Biochemist: The target is NapD protein from Planctomycetota, possibly just one domain: MPTSGLVITFESEISDRDELLRLLRADPMITVGVVQDNKCAIVLESDSKQQDREYWEWIRSLAGVADLQVAFIGFEEGPESEPPA

The starting binder is a nanobody: QVQLQESGGGLVQPGGSLRLSCAASGSISSIFEMGWYRQAPGKQRELVAAIYSSGSTLYADSVKGRFTISRDNAKNTVYLQMNSLKPEDTAVYYCTAIYPRRPGKYWGQGTQVTVSS

Modelled complex:
């Protein structure tokens, strides 16, 4: 399973982004990290490299998203990437 | 695939109103986001408003309080009610649609809105 660390930059002309953040948080493949100023860090854990790229392009196309930068890409498998309960 | 057709553009005086419509050729209930973008001559395209399948909305700061986006799934149509129009709202307005978790943004052909006295 690929894992991507991504940084979303929001459009500066859209100051109320609560709905977009809520929608990102609701996606089971996405973990939302630090949100600071007009940027948001996420971790994407998709089922394949193809799905990963489809997610990247999908996120780039969303209303209110100005840019998406790939900070890292990993190919480690399984639940050991999750914190202990 | 969805096809989008805008209508409702035209010439209007400052302070006037217009209602744009965007008819979709398929069910819009499966679409993640529909939206309106605009492009004035010599300017970059900009987001105006978006509506998600949840019914939640997003507005550019420049139009918030003046424009309202809504959707009617029974009619496969998304609307943009534009009130208190200003000359700076003059642009070609494009309807868009995005499916969830897939690449591709679908665009209509655009409808001209001109705000001039």
């Amino acid at each position: 399973m690929p894992t991507s660390g991504l940084v979303i930059t929001f459009e500066s002309e859209i100051s109320d982004r609560d709905e977009l953040l809520r929608l990102l948080r609701a996606d089971p493949m996405i973990t939302v990290g630090v949100v600071q100023d007009n940027k948001c860090a996420i971790v994407l854990e998709s089922d394949s490299k193809q799905q990963d790229r489809e997610y990247w392009e999908w996120i780039r196309s969303l209303a209110g998203v100005a840019d998406l930068q790939v900070a890292f890409i990993g190919f480690e498998e399984g639940p050991e990437s999750e914190p202990p309960a | 695939q969805v096809q989008l057709q805008e209508s409702g553009g035209g010439l209007v005086q400052p302070g006037g109103s217009l209602r744009l419509s965007c008819a979709a050729s398929g069910s819009i209930s499966s679409i993640f986001e529909m939206g309106w973008y605009r492009q004035a001559p010599g300017k970059q395209r900009e987001l105006v408003a978006a509506i998600y399948s949840s019914g939640s909305t997003l507005y550019a700061d420049s139009v918030k309080g003046r424009f309202t986006i809504s959707r009617d799934n029974a009619k496969n149509t998304v609307y943009l009610q534009m009130n208190s129009l200003k000359p700076e709202d003059t642009a070609v307005y494009y309807c868009t649609a995005i499916y969830p978790r897939r690449p591709g943004k679908y665009w209509g052909q655009g409808t001209q809105v001109t705000v001039s006295s």

Numbering runs sequentially along each chain. Where does the nanobody sit?

Structural biologist: Against the target's helical stretches around E19 to L23 and E54 to S61, and nearby loops carrying E13 to D16, D27, L62 and A63. Every structure and binding verdict here comes from computation, not measurement.

Biochemist: Each trial alters the parent, the best design so far. Do Y52E and R101K enhance binding?

Structural biologist: No, predicted binding is greatly diminished. In CDR2, Y52 packs against target L23; in CDR3, R101 forms a salt bridge with target D27 and lies against Y55 and W58. The variant cannot be placed reliably, and either substitution could be responsible.

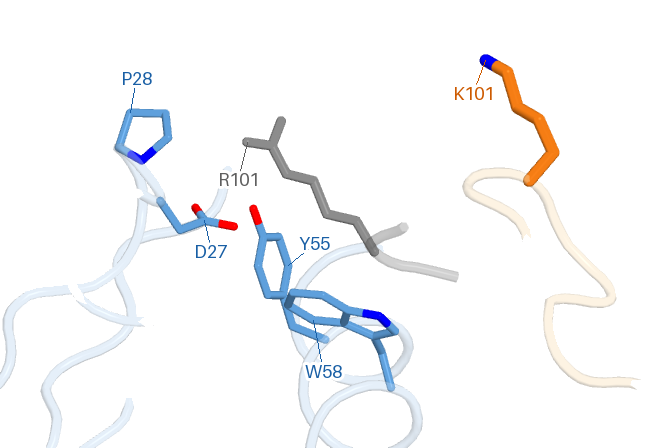
R101K overlaid on the parent's pose near target D27, Y55 and W58, with the old side chain gray, the new orange and target residues blue. Only one of the repeated predictions is pictured each time, with dashes for its possible hydrogen bonds; the discussion ignores those that don't recur across predictions.

Biochemist: Suppose we introduce F32I and S56V. What happens?

Structural biologist: Binding would probably weaken. F32 in CDR1 rests on target L23, W58 and L62, while S56 in CDR2 hydrogen-bonds to target E19. The pair removes a ring and a hydroxyl, and no dependable pose emerges.

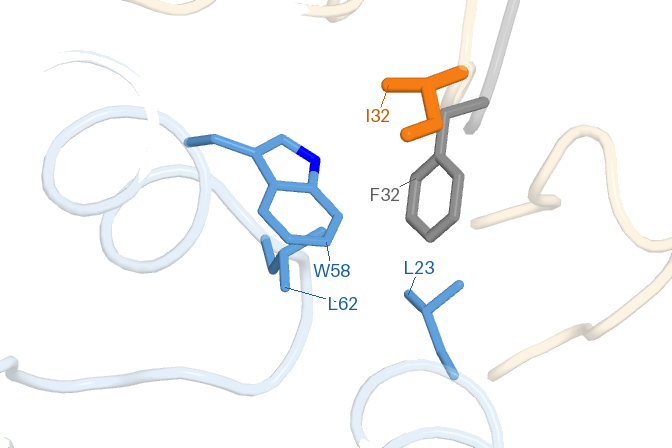
F32I beside target L23, W58 and L62.

Biochemist: Is binding gained or reduced with E33I?

Structural biologist: Sharply reduced, in the prediction, with the pose uncertain. E33 in CDR1 hydrogen-bonds to the backbone of target A63. Isoleucine's side chain cannot, which may explain the loss.

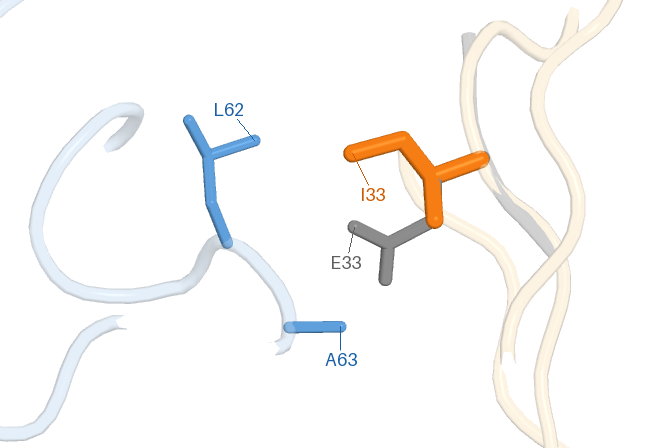
E33I overlaid on the parent's pose near target L62 and A63.

Biochemist: Should I expect A50G and L58F to boost binding?

Structural biologist: No, expect a steep decline. In CDR2, A50 grazes target A63, and L58 packs against target I14 and A63. Phenylalanine may fit poorly there, or glycine may loosen the strand; no clear pose remains to judge by.

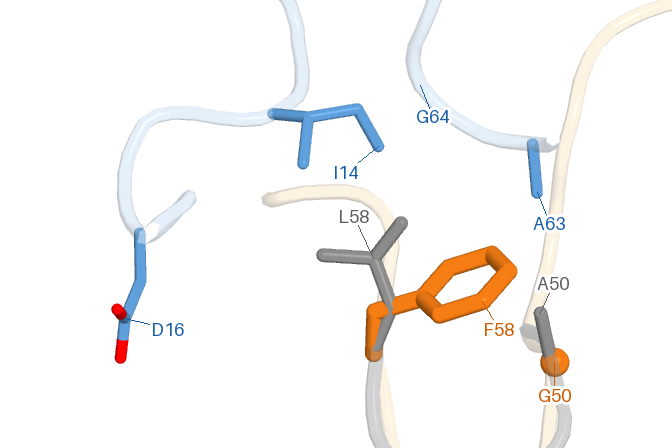
L58F and A50G overlaid on the parent's pose near target I14 and A63.

Biochemist: Rate F32L with S56K: helps, hurts or neutral?

Structural biologist: Predicted to help, so this becomes the parent. L32 keeps target L23 and W58 but releases L62, which binder I98 picks up; binder Y52 leaves L23. K56 packs against target E19 without serine's hydrogen bond. Positive charge may suit this acidic neighborhood, though neither substitution is isolated.

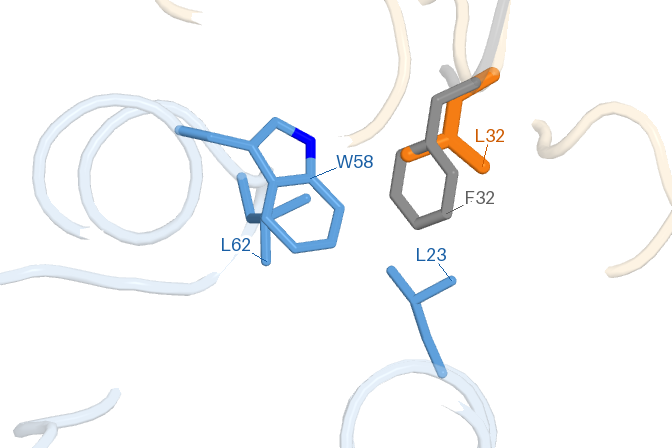
F32L beside target L23, W58 and L62.

Biochemist: Briefly, how do L32F and L58I change binding?

Structural biologist: They erode predicted binding. F32 regains target L62, but I58 loses leucine's packing on target I14 and A63, only skimming D16, A63 and G64. Isoleucine's earlier branch may be the wrong shape.

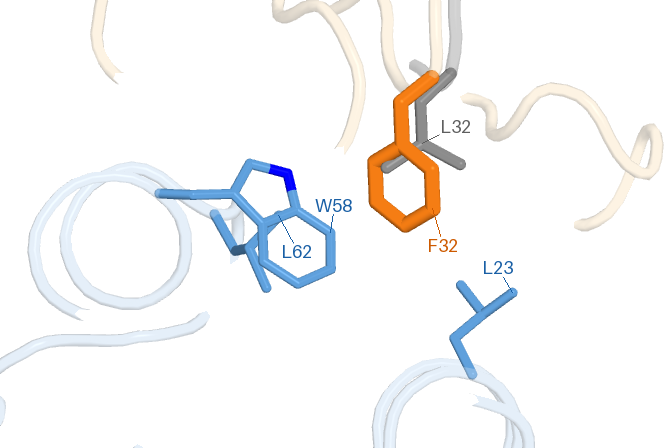
L32F beside target L23, W58 and L62.

Biochemist: Is binding enhanced by R101L?

Structural biologist: No, it is predicted to fall heavily, with no trustworthy pose. Leucine could offer nonpolar surface to target Y55 and W58, but cannot replace arginine's salt bridge to D27. This position probably needs a polar group.

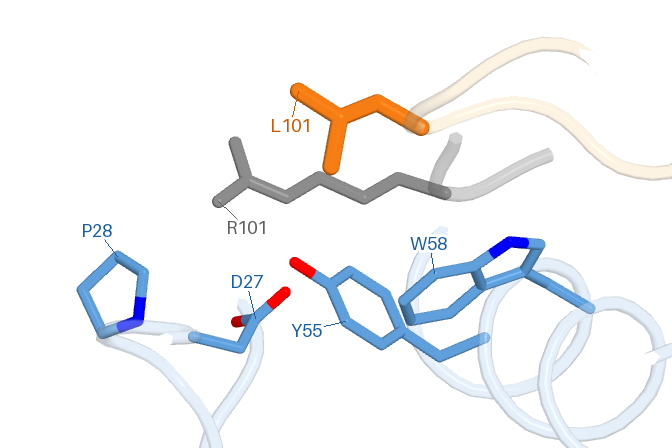
R101L overlaid on the parent's pose near target D27, Y55 and W58.

Biochemist: What would L32F with R101H do?

Structural biologist: Binding would likely improve, and both carry forward. H101 replaces the salt bridge with hydrogen bonds to target D27 and Y55, while still packing on Y55 and W58. F32 recovers target L62 and binder Y52 returns to L23, although binder Y99 loses its backbone hydrogen bond to W58.

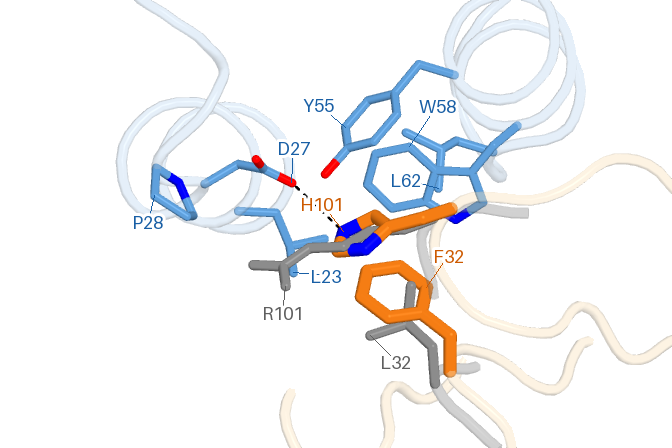
R101H and L32F among target L23, D27, Y55, W58 and L62.

Biochemist: Gained or reduced with Y52F and Y59W?

Structural biologist: Reduced, by prediction. Without its hydroxyl, residue 52 keeps target L23 but loses E19. In CDR2, Y59 brushes target I14, and tryptophan adds only faint contact with E13 and S15. Binder L58 reaches target D16, but framework K64 loses its salt bridge there.

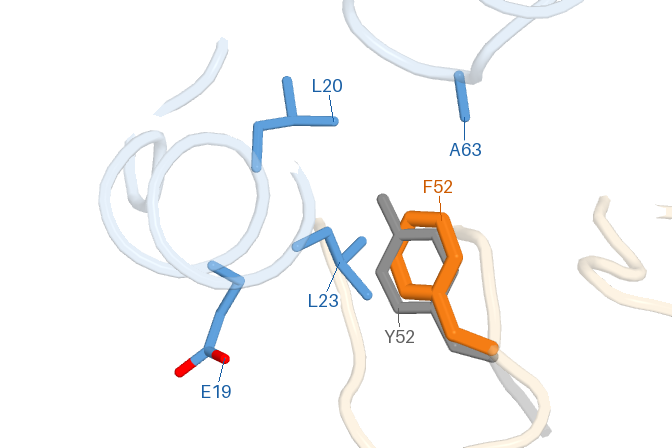
Y52F near target E19, L20 and L23.

Biochemist: Should I expect a boost from S54F and H101R?

Structural biologist: No, expect a large decline. S54 in CDR2 sits at the edge of target E19, an unpromising neighbor for a greasy ring, and arginine replaces the histidine bonded to target D27 and Y55. With the pose unresolved, I cannot divide the blame.

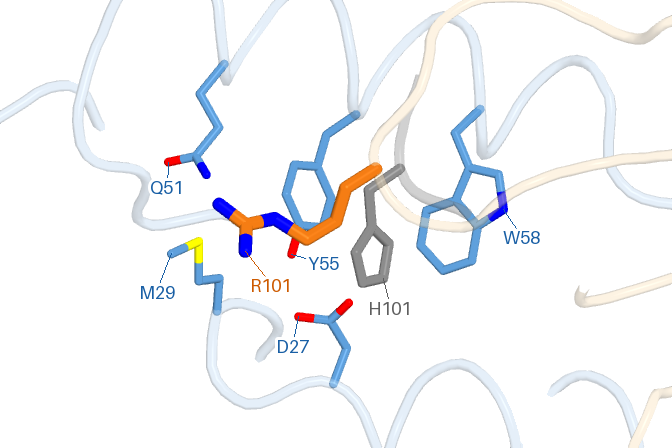
H101R near target D27, Y55 and W58.

Biochemist: How do you rate A50V with Y52F?

Structural biologist: Predicted to hurt badly. V50 presses on target A63, which alanine only grazes, while binder L58 shifts from A63 to target L20. F52 again loses target E19. Valine may be crowding its neighbor out.

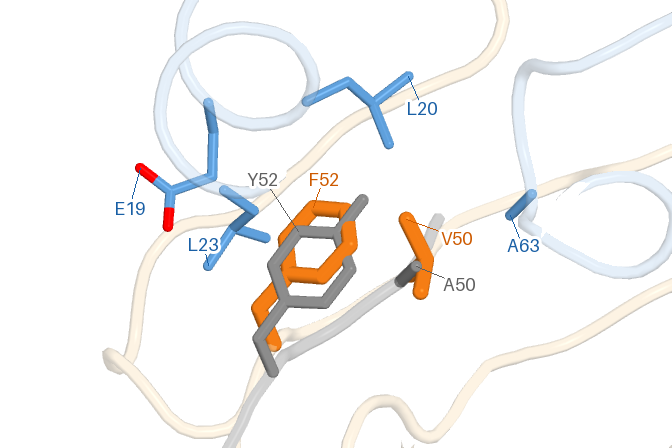
Y52F and A50V near target E19, L20, L23 and A63.

Biochemist: How do Y52F and S54P change binding?

Structural biologist: They lower predicted binding. F52 keeps target L23 and trades E19 for L20, while P54 loses serine's light touch on E19. Both remove hydroxyls that may suit that carboxylate.

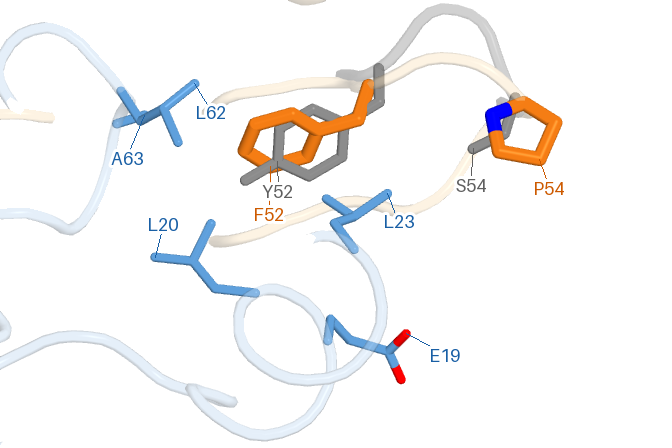
Y52F and S54P near target E19, L20 and L23.

Biochemist: Is binding enhanced by E33W with I98Q?

Structural biologist: No, it is much diminished in the model, which finds no convincing pose. Bulky tryptophan replaces the glutamate bonded to target A63, and polar glutamine replaces the CDR3 isoleucine packed against target S61 and L62. Either could cost.

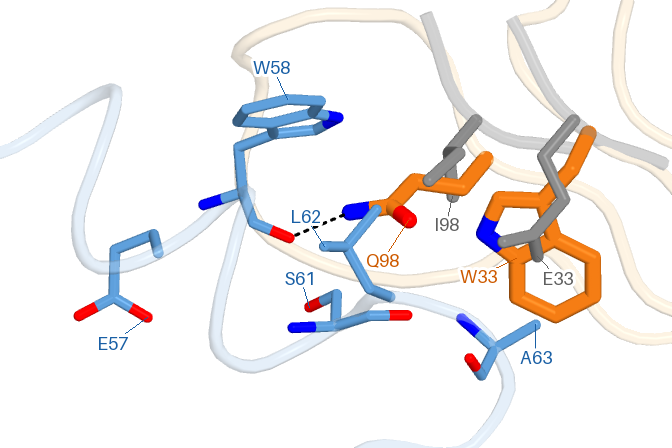
I98Q and E33W near target S61, L62 and A63.

Biochemist: Suppose we introduce K56S and H101F.

Structural biologist: Binding would probably weaken greatly, and the pose is uncertain. Residue 56, beside target E19, merely reverts to the starting serine, so I suspect F101, a ring unable to hydrogen-bond to target D27 or Y55.

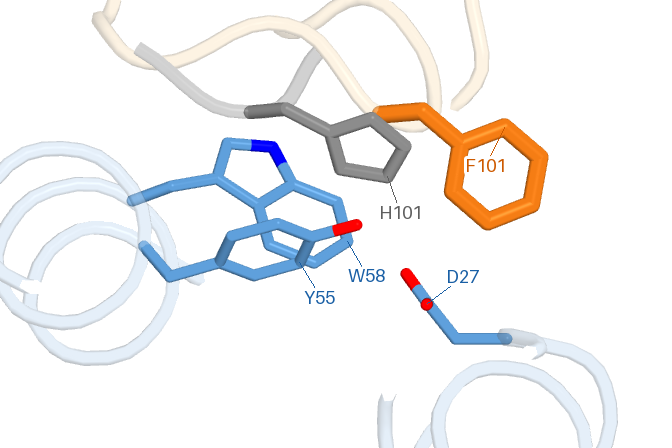
H101F beside target D27, Y55 and W58.

Biochemist: Is binding gained or reduced with A50V and I98Y?

Structural biologist: Heavily reduced, says the prediction. Both add bulk, beside target A63 and against target S61 and L62 respectively. Crowding is plausible, but there is no reliable pose to confirm it.

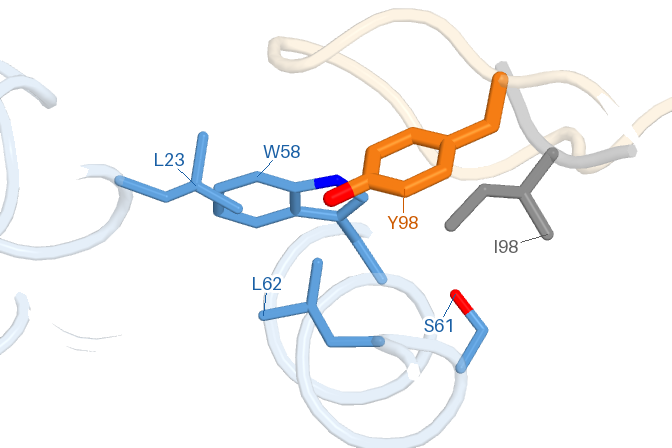
I98Y near target W58, S61 and L62.

Biochemist: Should F32D with T57S boost binding?

Structural biologist: No, expect a decline. In CDR2, residue 57 skims target E19 either way. D32, however, gives up packing on target L23, W58 and L62 for a faint touch on W58. A short, charged side chain probably suits this hydrophobic patch poorly.

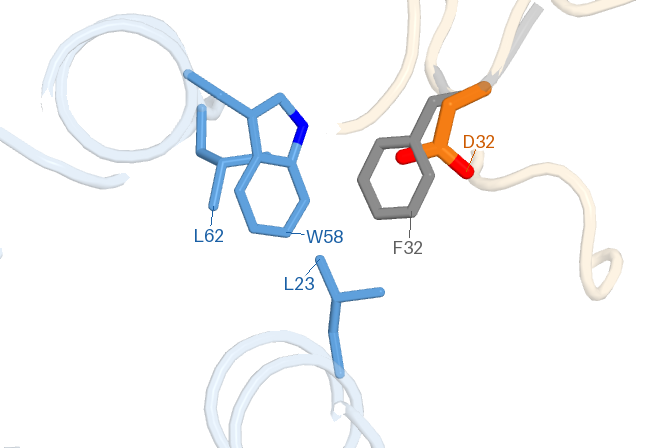
F32D beside target L23, W58 and L62.

Biochemist: Y52S with Y59F: helps, hurts or neutral?

Structural biologist: Predicted to hurt severely, leaving no credible pose. Y59 hardly reaches target I14, so the likelier cause is losing the Y52 ring against target E19 and L23.

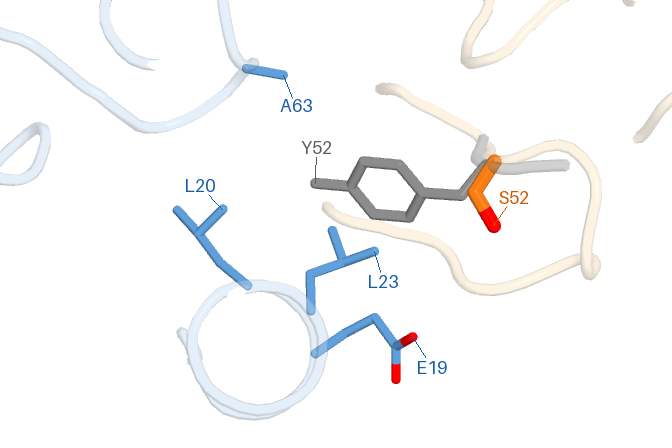
Y52S overlaid on the parent's pose near target E19 and L23.

Biochemist: How does H101R alone change binding?

Structural biologist: It erodes predicted binding. Arginine restores the salt bridge to target D27 and retains the Y55 and W58 contacts, while binder S54 and Y99 gain hydrogen bonds to target E19 and W58. The contacts don't explain the decline, but this trial isolates histidine as the favored residue.

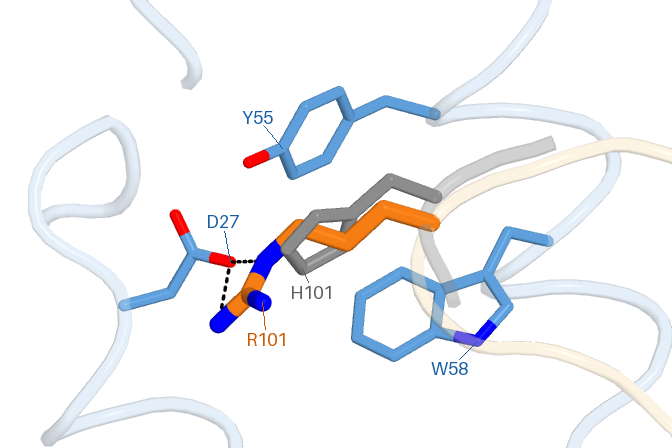
H101R beside target D27, Y55 and W58.

Biochemist: Is binding enhanced by K56G?

Structural biologist: Yes, it is predicted to be, and the substitution stays. Glycine gives up lysine's packing on target E19, and binder S54 now hydrogen-bonds to E19. Extra room or backbone freedom may let CDR2 settle, so a positive charge here appears dispensable.

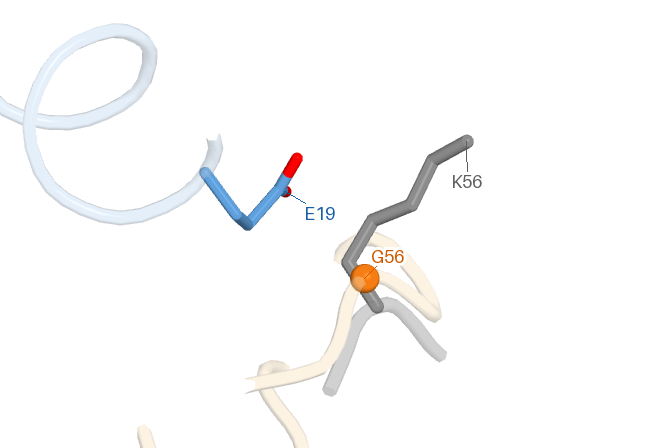
K56G beside target E19.

Biochemist: Which design is best overall?

Structural biologist: That one, carrying S56G and R101H relative to the start. Its predicted binding is far better, with a confidently modelled interface: QVQLQESGGGLVQPGGSLRLSCAASGSISSIFEMGWYRQAPGKQRELVAAIYSSGGTLYADSVKGRFTISRDNAKNTVYLQMNSLKPEDTAVYYCTAIYPHRPGKYWGQGTQVTVSS

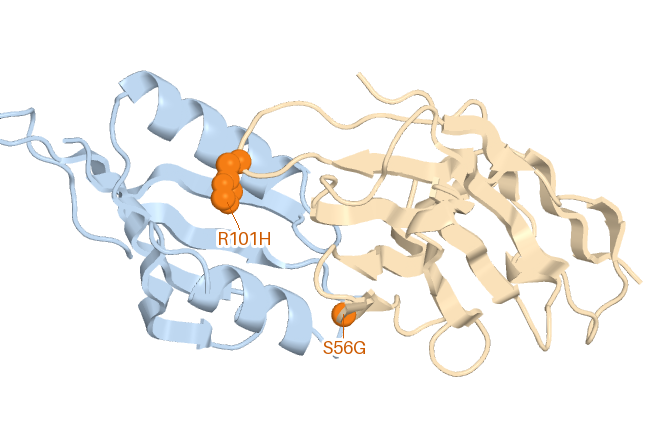
The final complex, with the target pale blue, the binder pale orange and side chains that differ from the start as orange spheres.

Biochemist: So what does this target want from a binder?

Structural biologist: The predictions favor hydrophobic packing bordered by hydrogen bonds. Binder position 32 suits phenylalanine or leucine against target L23 and W58. Position 101 does best with histidine, which packs on target Y55 and W58 while bonding to D27 and Y55. Around target E19, they favor Y52, S54 and G56; at target A63, E33's hydrogen bond and L58's packing.

Binder I98 and K105 meet target S61, and P103 lies against target E54 and E57. Framework L47, D61 and K64 hold the target's E13 to D16 loop, though these, P103 and K105 go untested.

The predictions argue against nonpolar residues at 33 or 101 and, less firmly because the substitutions come in pairs, against aspartate at 32, extra bulk at 50, or replacing Y52, L58 or I98. An added salt bridge does not guarantee better predicted binding.